Side-chain recognition of a Pseudoalteromonas GGDEF domain protein by a minibinder

The target was a GGDEF domain-containing protein from an unclassified Pseudoalteromonas, or possibly one domain of it: MKKLKLISESDHLTGALNRRAFYQKLARITKYHKKQKGTLIILDLDHFKQINDTYAHSFGDIVIKETAEQLKKQISKQDLLARWGGEEFLIFLRGYDEQEAKIIANTMQQHIAQYEFILTDEAINATVSIGVYHSNNIQLLDEGINHADEALYKAKANGRNCVVVYNE

The starting design was a 63-residue minibinder: MSERARVAELVALLASGKLGRDGRIRTAEELQELQARMPLSPEERREIFEAQIAFLERSRAEQ

Backbone model:
Amino acid sequence: MKKLKLISESDHLTGALNRRAFYQKLARITKYHKKQKGTLIILDLDHFKQINDTYAHSFGDIVIKETAEQLKKQISKQDLLARWGGEEFLIFLRGYDEQEAKIIANTMQQHIAQYEFILTDEAINATVSIGVYHSNNIQLLDEGINHADEALYKAKANGRNCVVVYNE
Amino acid sequence: MSERARVAELVALLASGKLGRDGRIRTAEELQELQARMPLSPEERREIFEAQIAFLERSRAEQ
């Protein structure tokens, strides 16, 4: 009988997967579905430090939590959502082609941009920058995440609040 | 036709369920392009989001 690990799979603020659980679940999918179309989306809240500096840190936590909630509405049970860093999320989508994946990523970017984050008597908007990596045959997790991260860097360099697909 | 009228038409097309896959993709792409450059009301943005969710649900059903 294999040893059970007493390790949480979820980020306590958002309920999204943590980084370790995301890797484990994605590795299982890619091991058993070698010709599966797959998309990695890395998403980062724009100017998040400025939100914390301008408003209380508890408002920054609300922005992160509600961003995760809004992203969950746009994925299915077969997809994965993780909090990848403090203000970063990583998403794995199954079975879409690149055009569909880009539409999904643009929906995320546009919906977050219009969403009002409310604390008591204040409402603010925030935006996200998004990097997308798509493969018709998803197998290499670390390489794919690095490609999505490169696309995210380009999205930020292009002025933020946008989506870049790797190799575009 | 005005761009606002075009947005309403594209929303209705995505919500209708009458488009094939390529038609849904082209419609969603045009809608996102218009959304990116037009000042839209909160109601219009909500309608667009709902139409884009319908696009996602249809795409999932066809996988």
């Amino acid at each position: 009988m294999k040893k059970l690990k007493l390790i949480s799979e979820s980020d306590h603020l958002t309920g999204a997967l943590n980084r370790r659980a995301f890797y484990q679940k994605l590795a299982r999918i890619t091991k058993y579905h070698k010709k599966q179309k797959g998309t990695l989306i890395i998403l980062d809240l724009d100017h998040f430090k400025q939100i914390n500096d301008t408003y209380a840190h508890s408002f920054g936590d609300i922005v992160i939590k509600e961003t995760a909630e809004q992203l969950k509405k746009q994925i299915s049970k077969q997809d994965l959502l993780a909090r990848w860093g403090g203000e970063e999320f990583l998403i794995f989508l199954r079975g879409y082609d690149e055009q569909e994946a880009k539409i999904i990523a643009n929906t995320m970017q546009q919906h977050i941009a219009q969403y009002e984050f409310i604390l008591t008597d204040e409402a603010i908007n925030a935006t996200v920058s998004i990097g997308v990596y798509h493969s018709n045959n998803i197998q290499l997790l670390d390489e794919g995440i690095n490609h999505a991260d490169e696309a995210l860097y380009k999205a930020k360099a292009n002025g933020r609040n946008c989506v870049v697909v790797y190799n575009e | 036709m005005s761009e606002r009228a075009r947005v309403a038409e594209l929303v209705a097309l995505l919500a209708s369920g009458k488009l094939g896959r390529d038609g849904r993709i082209r419609t969603a792409e045009e809608l996102q392009e218009l959304q990116a450059r037009m000042p839209l009301s909160p109601e219009e943005r909500r309608e667009i989001f709902e139409a884009q969710i319908a696009f996602l649900e249809r795409s999932r059903a066809e996988q």

The site was a largely helical face of the target, where Ile103 and Ile104 lay among polar residues such as Gln74, Glu100, Thr107, Gln110 and Gln114, bordered by loops carrying Asp79, Gly95, Tyr96 and Asp97. The binder met it with its second and third helices and its C-terminal residue. Below, residues numbered up to 63 belong to the binder and higher numbers to the target.

All structures and binding effects described here were inferred by computation, and none was observed experimentally. Each step mutated the template, meaning the best design so far, and was judged against it.

Step 1. The mutation p.Gln63Arg was predicted to disfavor complex formation. At the binder's C-terminus, glutamine had rested against target Gly95. Arginine lay along Arg94, Gly95 and Tyr96, formed a salt bridge with Asp79, and hydrogen-bonded to Ser76, Tyr96 and the Arg94 backbone. These richer contacts did not explain the decline, and the starting design remained the template.

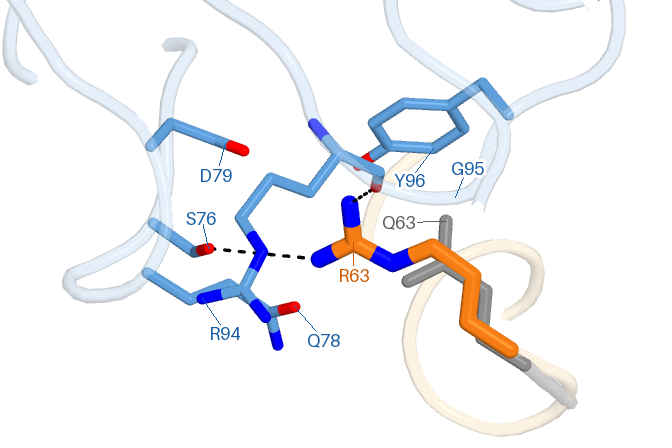
The p.Gln63Arg site, with the old side chain in gray, the new one in orange, and target residues, including Asp79, Arg94, Gly95 and Tyr96, in blue. In every panel, a dashed line is a polar contact in that particular model; the text counts only contacts that most of the models share.

Step 2. In the p.Arg21Leu, p.Arg45Lys variant, predicted recognition of the target was poorer than in the template. Arg21 in helix 2 had formed salt bridges with target Asp97 and Glu100, whereas leucine merely lay against Glu100. In helix 3, Lys45 preserved the packing on Gln114 and added a hydrogen bond to its backbone. Lost charge pairing was the plausible cost, although neither mutation was tested alone. Both were discarded.

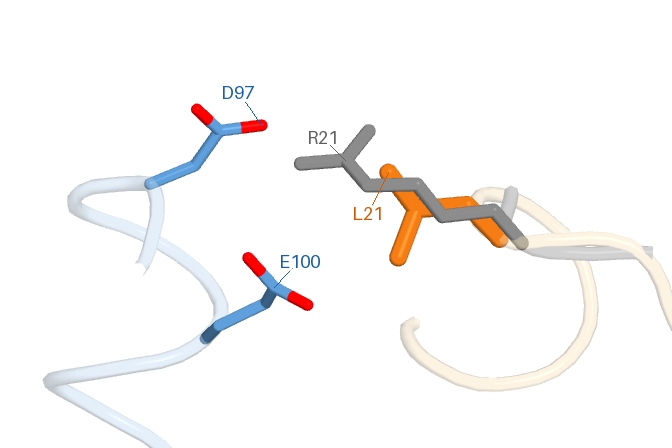
The p.Arg21Leu site with target Asp97 and Glu100.

Step 3. There was reason to expect that p.Arg21Lys with p.Arg60Met would make binding much weaker. The variant could not be placed reliably on the target, so its contacts were unknown. Lysine retained the charge of Arg21 with less reach, while methionine could not reproduce the hydrogen bond from Arg60, in helix 3, to target Tyr96. Either change might have been responsible, and neither was kept.

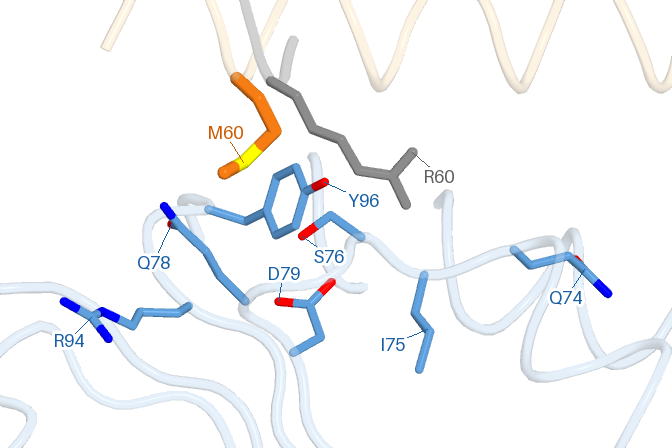
The p.Arg60Met site with target residues including Ser76, Asp79 and Tyr96.

Step 4. Taken on its own, p.Gln63Thr appeared to disfavor binding in the model. The shorter, branched threonine touched target Gly95 just as glutamine had, so the contacts offered no explanation. The template kept Gln63.

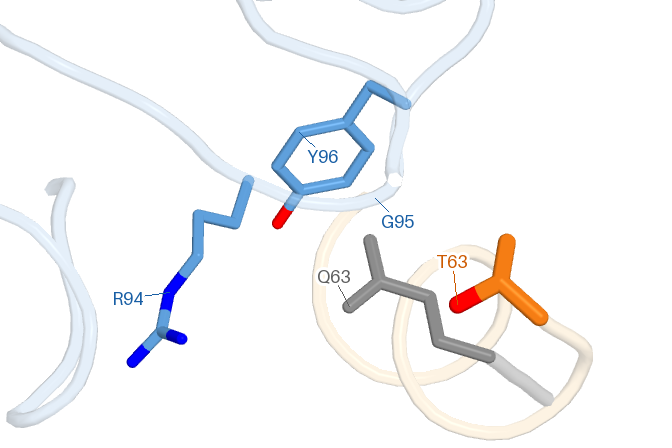
The p.Gln63Thr site with target Arg94, Gly95 and Tyr96.

Step 5. The binder received p.Glu29Asp, and the predicted outcome for binding was a decline. Glu29 in helix 2 had packed against target Ile103, but aspartate, one methylene shorter, only grazed it. Gln35 also lost its hydrogen bond to Gln110. Since the charge was unchanged, length seemed to matter, perhaps along with aspartate's lower helix propensity. The mutation was dropped.

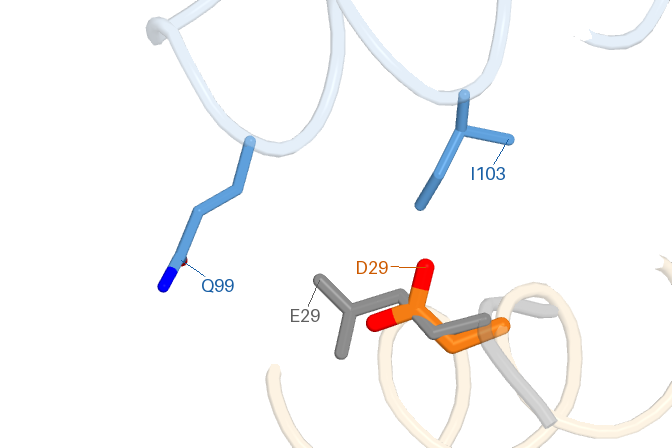
The p.Glu29Asp site with target Gln99 and Ile103.

Step 6. The mutation p.Arg45Tyr was predicted to favor complex formation. Both side chains packed against target Gln114, but a flat, relatively rigid ring may have suited that neutral amide better than a flexible cation. Farther along helix 3, Leu56 gained contact with Glu100 and Ile103, while Arg60 lost its hydrogen bond to Tyr96, so the benefit need not have been purely local. This variant became the template.

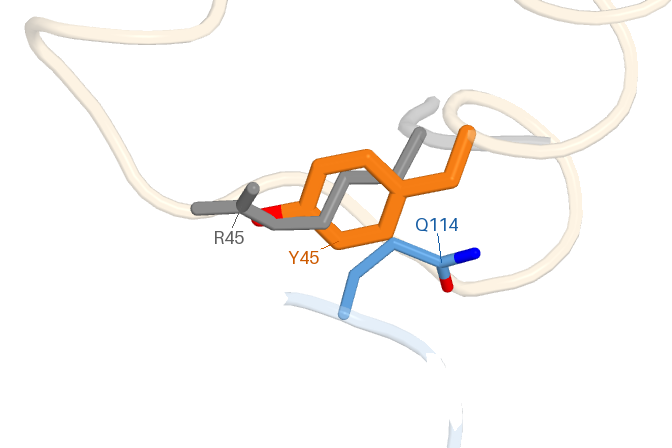
The p.Arg45Tyr site with target Gln114.

Step 7. In the p.Ala36Leu, p.Glu57Gly variant, modelled recognition was far poorer than in the template. Leucine in helix 2 made no more of target Gln110 than alanine had, and glycine gave up the marginal contact of Glu57 with Tyr96. The adjacent Leu56 lost its packing on Tyr96, Glu100 and Ile103. Glycine may have loosened helix 3, but its effect was not isolated. The pair was rejected.

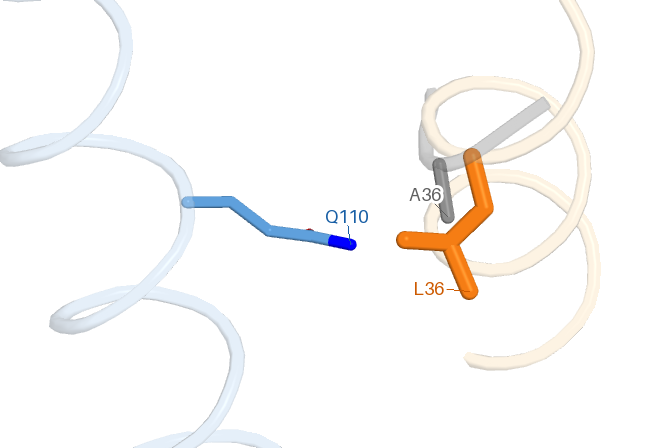
The p.Ala36Leu site with target Gln110.

Step 8. The combination of p.Ile25Val and p.Gln35Leu, both in helix 2, was expected to make binding much weaker. Valine still touched target Gln99 and Ile103, though with less nonpolar surface to offer. Leucine still lay against Gln110 but could not hydrogen-bond to it. Ile53 and Leu56 also lost packing, and new hydrogen bonds from Arg21 and Tyr45 apparently did not compensate. Neither mutation could be singled out, and the template stood.

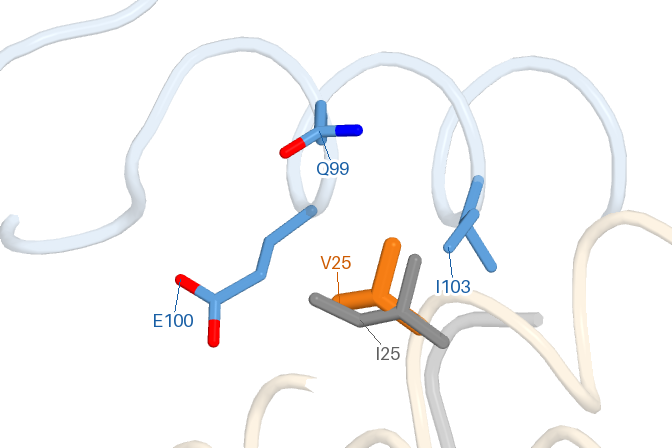
The p.Ile25Val site with target Gln99, Glu100 and Ile103.

Step 9. Taken on its own in the Tyr45 template, p.Gln63Arg appeared to disfavor modelled binding. Here Gln63 had hydrogen-bonded to target Glu100 and the Gly95 backbone. Arginine instead bonded to the Arg94 backbone and rested on Gly95 and Tyr96, while Leu56 lost contact with Tyr96 and Glu100. Arginine had now fared worse in both backgrounds, with different contacts, leaving the cause uncertain. Gln63 was retained.

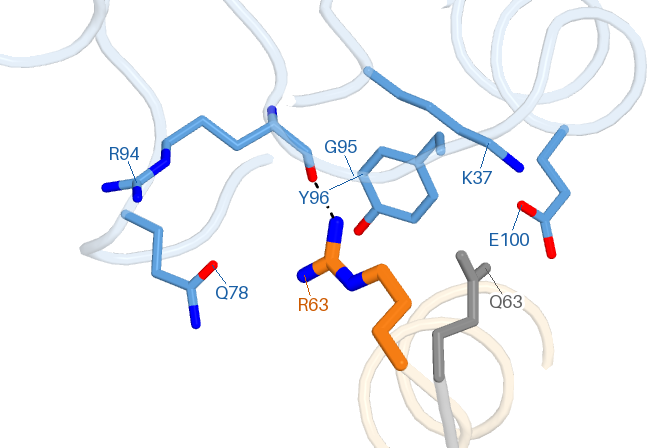
The p.Gln63Arg site with target residues including Arg94, Gly95, Tyr96 and Glu100.

Step 10. The binder received p.Ser59Ala, and the predicted outcome was essentially no change. Serine, late in helix 3, had hydrogen-bonded to target Glu100. Alanine packed against Tyr96 instead, and Arg60 recovered its hydrogen bond to that tyrosine. The serine hydroxyl therefore seemed dispensable in this background, but the template was left as it was.

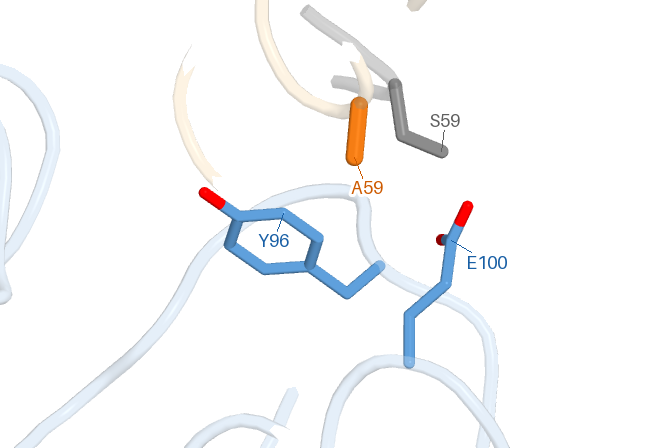
The p.Ser59Ala site with target Tyr96 and Glu100.

Step 11. The mutation p.Arg46Glu was predicted to leave complex formation largely unaffected. Neither side chain at this helix 3 position made lasting contact with the target, which probably explained why a charge reversal was tolerated. Elsewhere, Arg60 gained a hydrogen bond to Tyr96 and Gln52 lost one to Thr107. The mutation was not adopted.

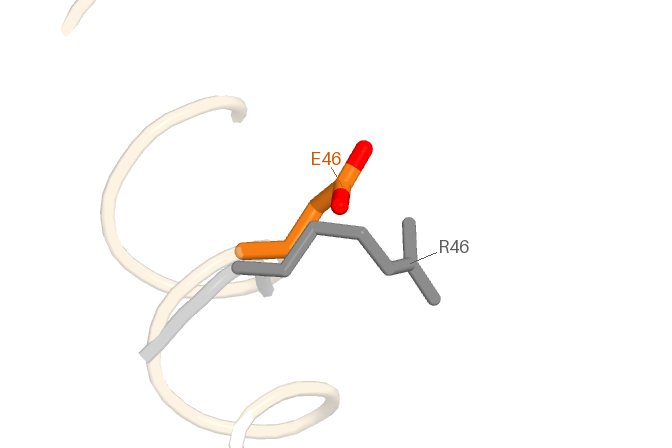
The p.Arg46Glu site, with no target residue near enough to be drawn.

Step 12. In the p.Gln35Thr, p.Gln63Asn variant, predicted recognition was about equal to that of the template. Threonine kept a hydrogen bond to target Gln110 but lost the packing against it. Asparagine traded the bonds to Gly95 and Glu100 for bonds to the backbone of Arg94 and Tyr96. These smaller polar residues seemed acceptable together, although opposing effects could have cancelled. Neither was carried forward.

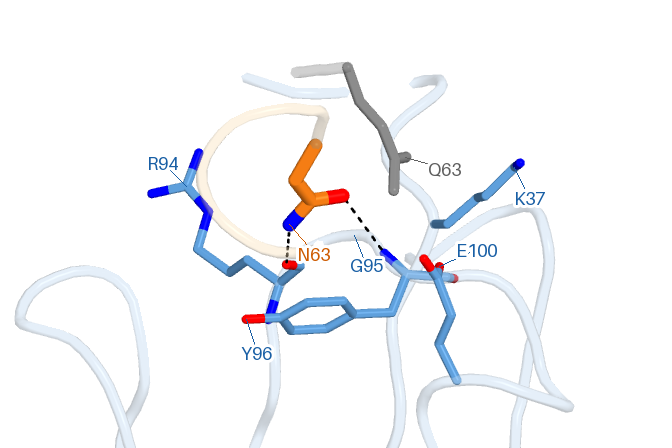
The p.Gln63Asn site with target residues including Arg94, Gly95, Tyr96 and Glu100.

Step 13. There was reason to expect that p.Glu29Asp, applied to the Tyr45 template, would make binding weaker. Aspartate had no persistent contact with the target, and Leu56 lost its packing on Tyr96, Glu100 and Ile103. As in step 5, the longer glutamate seemed necessary to reach Ile103, and it was retained.

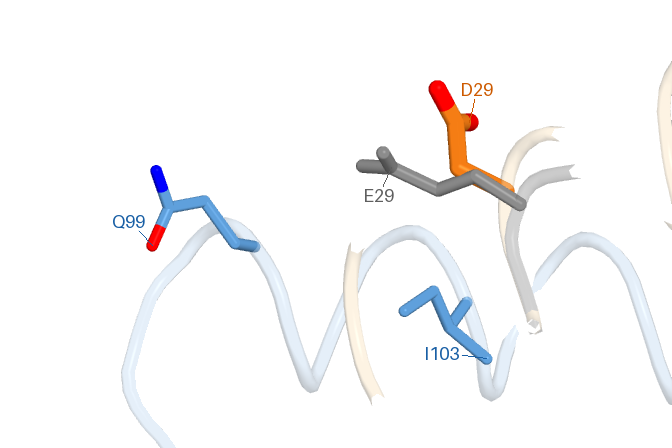
The p.Glu29Asp site with target Gln99 and Ile103.

Step 14. Taken together, p.Gln52Tyr and p.Leu56Ile appeared to favor binding in the model. The positions lay one turn apart in helix 3. Tyrosine replaced a hydrogen bond to target Thr107 with packing against it. Isoleucine kept contact with Ile104 and reached Gln74, relinquishing Tyr96, Glu100 and Ile103. Meanwhile, Ile25 and Phe55 gained packing on Glu100, and Ser59 on Tyr96. Better shape complementarity may have outweighed the hydrogen bonds lost here and at Gln35 and Ser59, though the credit could not be divided. Both mutations entered the template.

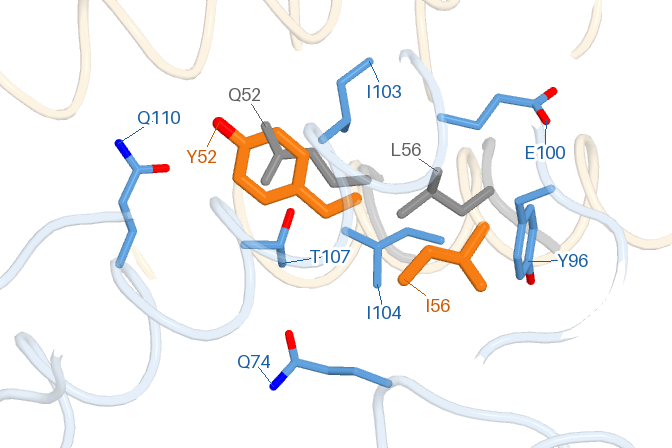
The p.Gln52Tyr and p.Leu56Ile sites with target residues including Gln74, Ile103, Ile104 and Thr107.

Step 15. The binder received p.Val7Ala and p.Ser59Ala, and the predicted outcome was a steep decline. No dependable model of the complex emerged. Val7 in helix 1 had made no sustained target contact, whereas Ser59 had rested on Tyr96. Because Ala59 was tolerated in step 10, Val7 may have supported the binder's own fold, but the template had since changed and a role for Ser59 could not be excluded. Both mutations were discarded.

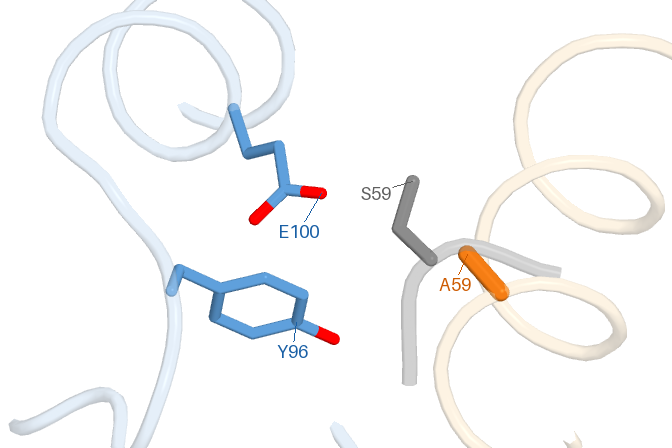
The p.Ser59Ala site with target Tyr96 and Glu100.

Step 16. The pair p.Pro42Lys and p.Ile53Leu was predicted to leave complex formation about the same. Early in helix 3, lysine formed a salt bridge with target Glu116, where proline had made no regular contact. Leucine packed against Gln74 as isoleucine had. The new ion pair brought no evident net benefit, perhaps because water competes well for charges at an interface's edge. The template was unchanged.

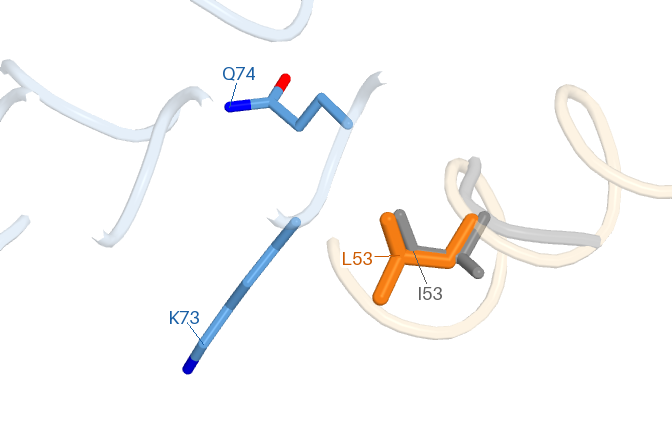
The p.Ile53Leu site with target Lys73 and Gln74.

Step 17. In the p.Tyr52Ala variant, predicted recognition was far poorer than in the template. Removing the ring that had covered target Thr107 left no trustworthy bound arrangement. This single mutation suggested that position 52 needed a substantial side chain, although it did not show that tyrosine alone accounted for the gain in step 14. Tyr52 was retained.

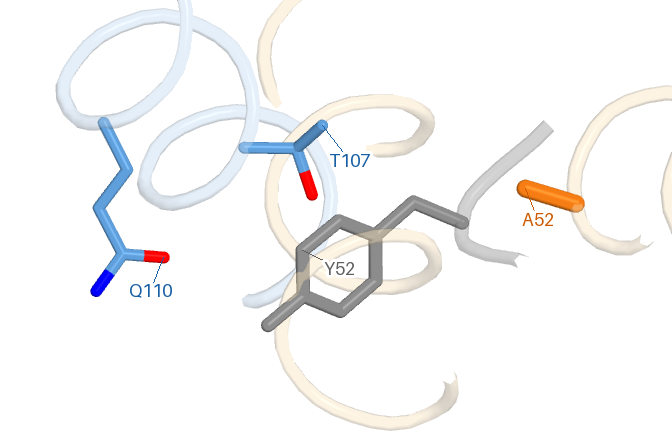
The p.Tyr52Ala variant laid onto the earlier design's pose, with target Thr107 and Gln110.

The best design was that of step 14, carrying p.Arg45Tyr, p.Gln52Tyr and p.Leu56Ile. Its interface was modelled with confidence, and it was predicted to bind far better than the starting design: MSERARVAELVALLASGKLGRDGRIRTAEELQELQARMPLSPEEYREIFEAYIAFIERSRAEQ

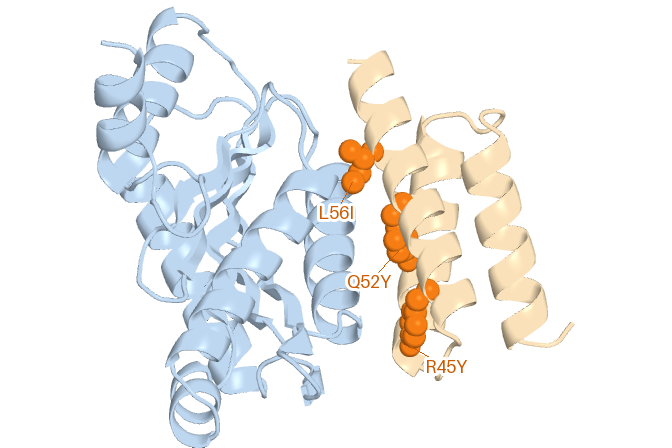
The whole final complex, with the target in pale blue, the binder in pale orange, and side chains that differ from the start as orange spheres.

The predictions favored a binder that covered the target's helical face with aromatic and aliphatic side chains. From helix 3, Tyr45 lay on Gln114, Tyr52 on Thr107, and Ile56 on Gln74 and Ile104, supported by Phe49, Phe55 and isoleucine or leucine at 53. From helix 2, Ile25, Ala28 and the full-length Glu29 surrounded target Ile103, while Gln32 hydrogen-bonded to Asn106 and Thr107. Charge pairing lay at one end, where Arg21 met target Asp97 and Glu100 and Arg60 met Asp79, although those arginines, like Ile25, were altered only alongside other residues.

The predictions argued against alanine at 52, aspartate at 29, and arginine or threonine in place of Gln63. Paired mutations also suggested caution about glycine within helix 3, loss of hydrogen-bonding capacity at 35, and a smaller residue at 7. Position 46 tolerated a charge reversal, and additional salt bridges did not by themselves ensure better predicted binding.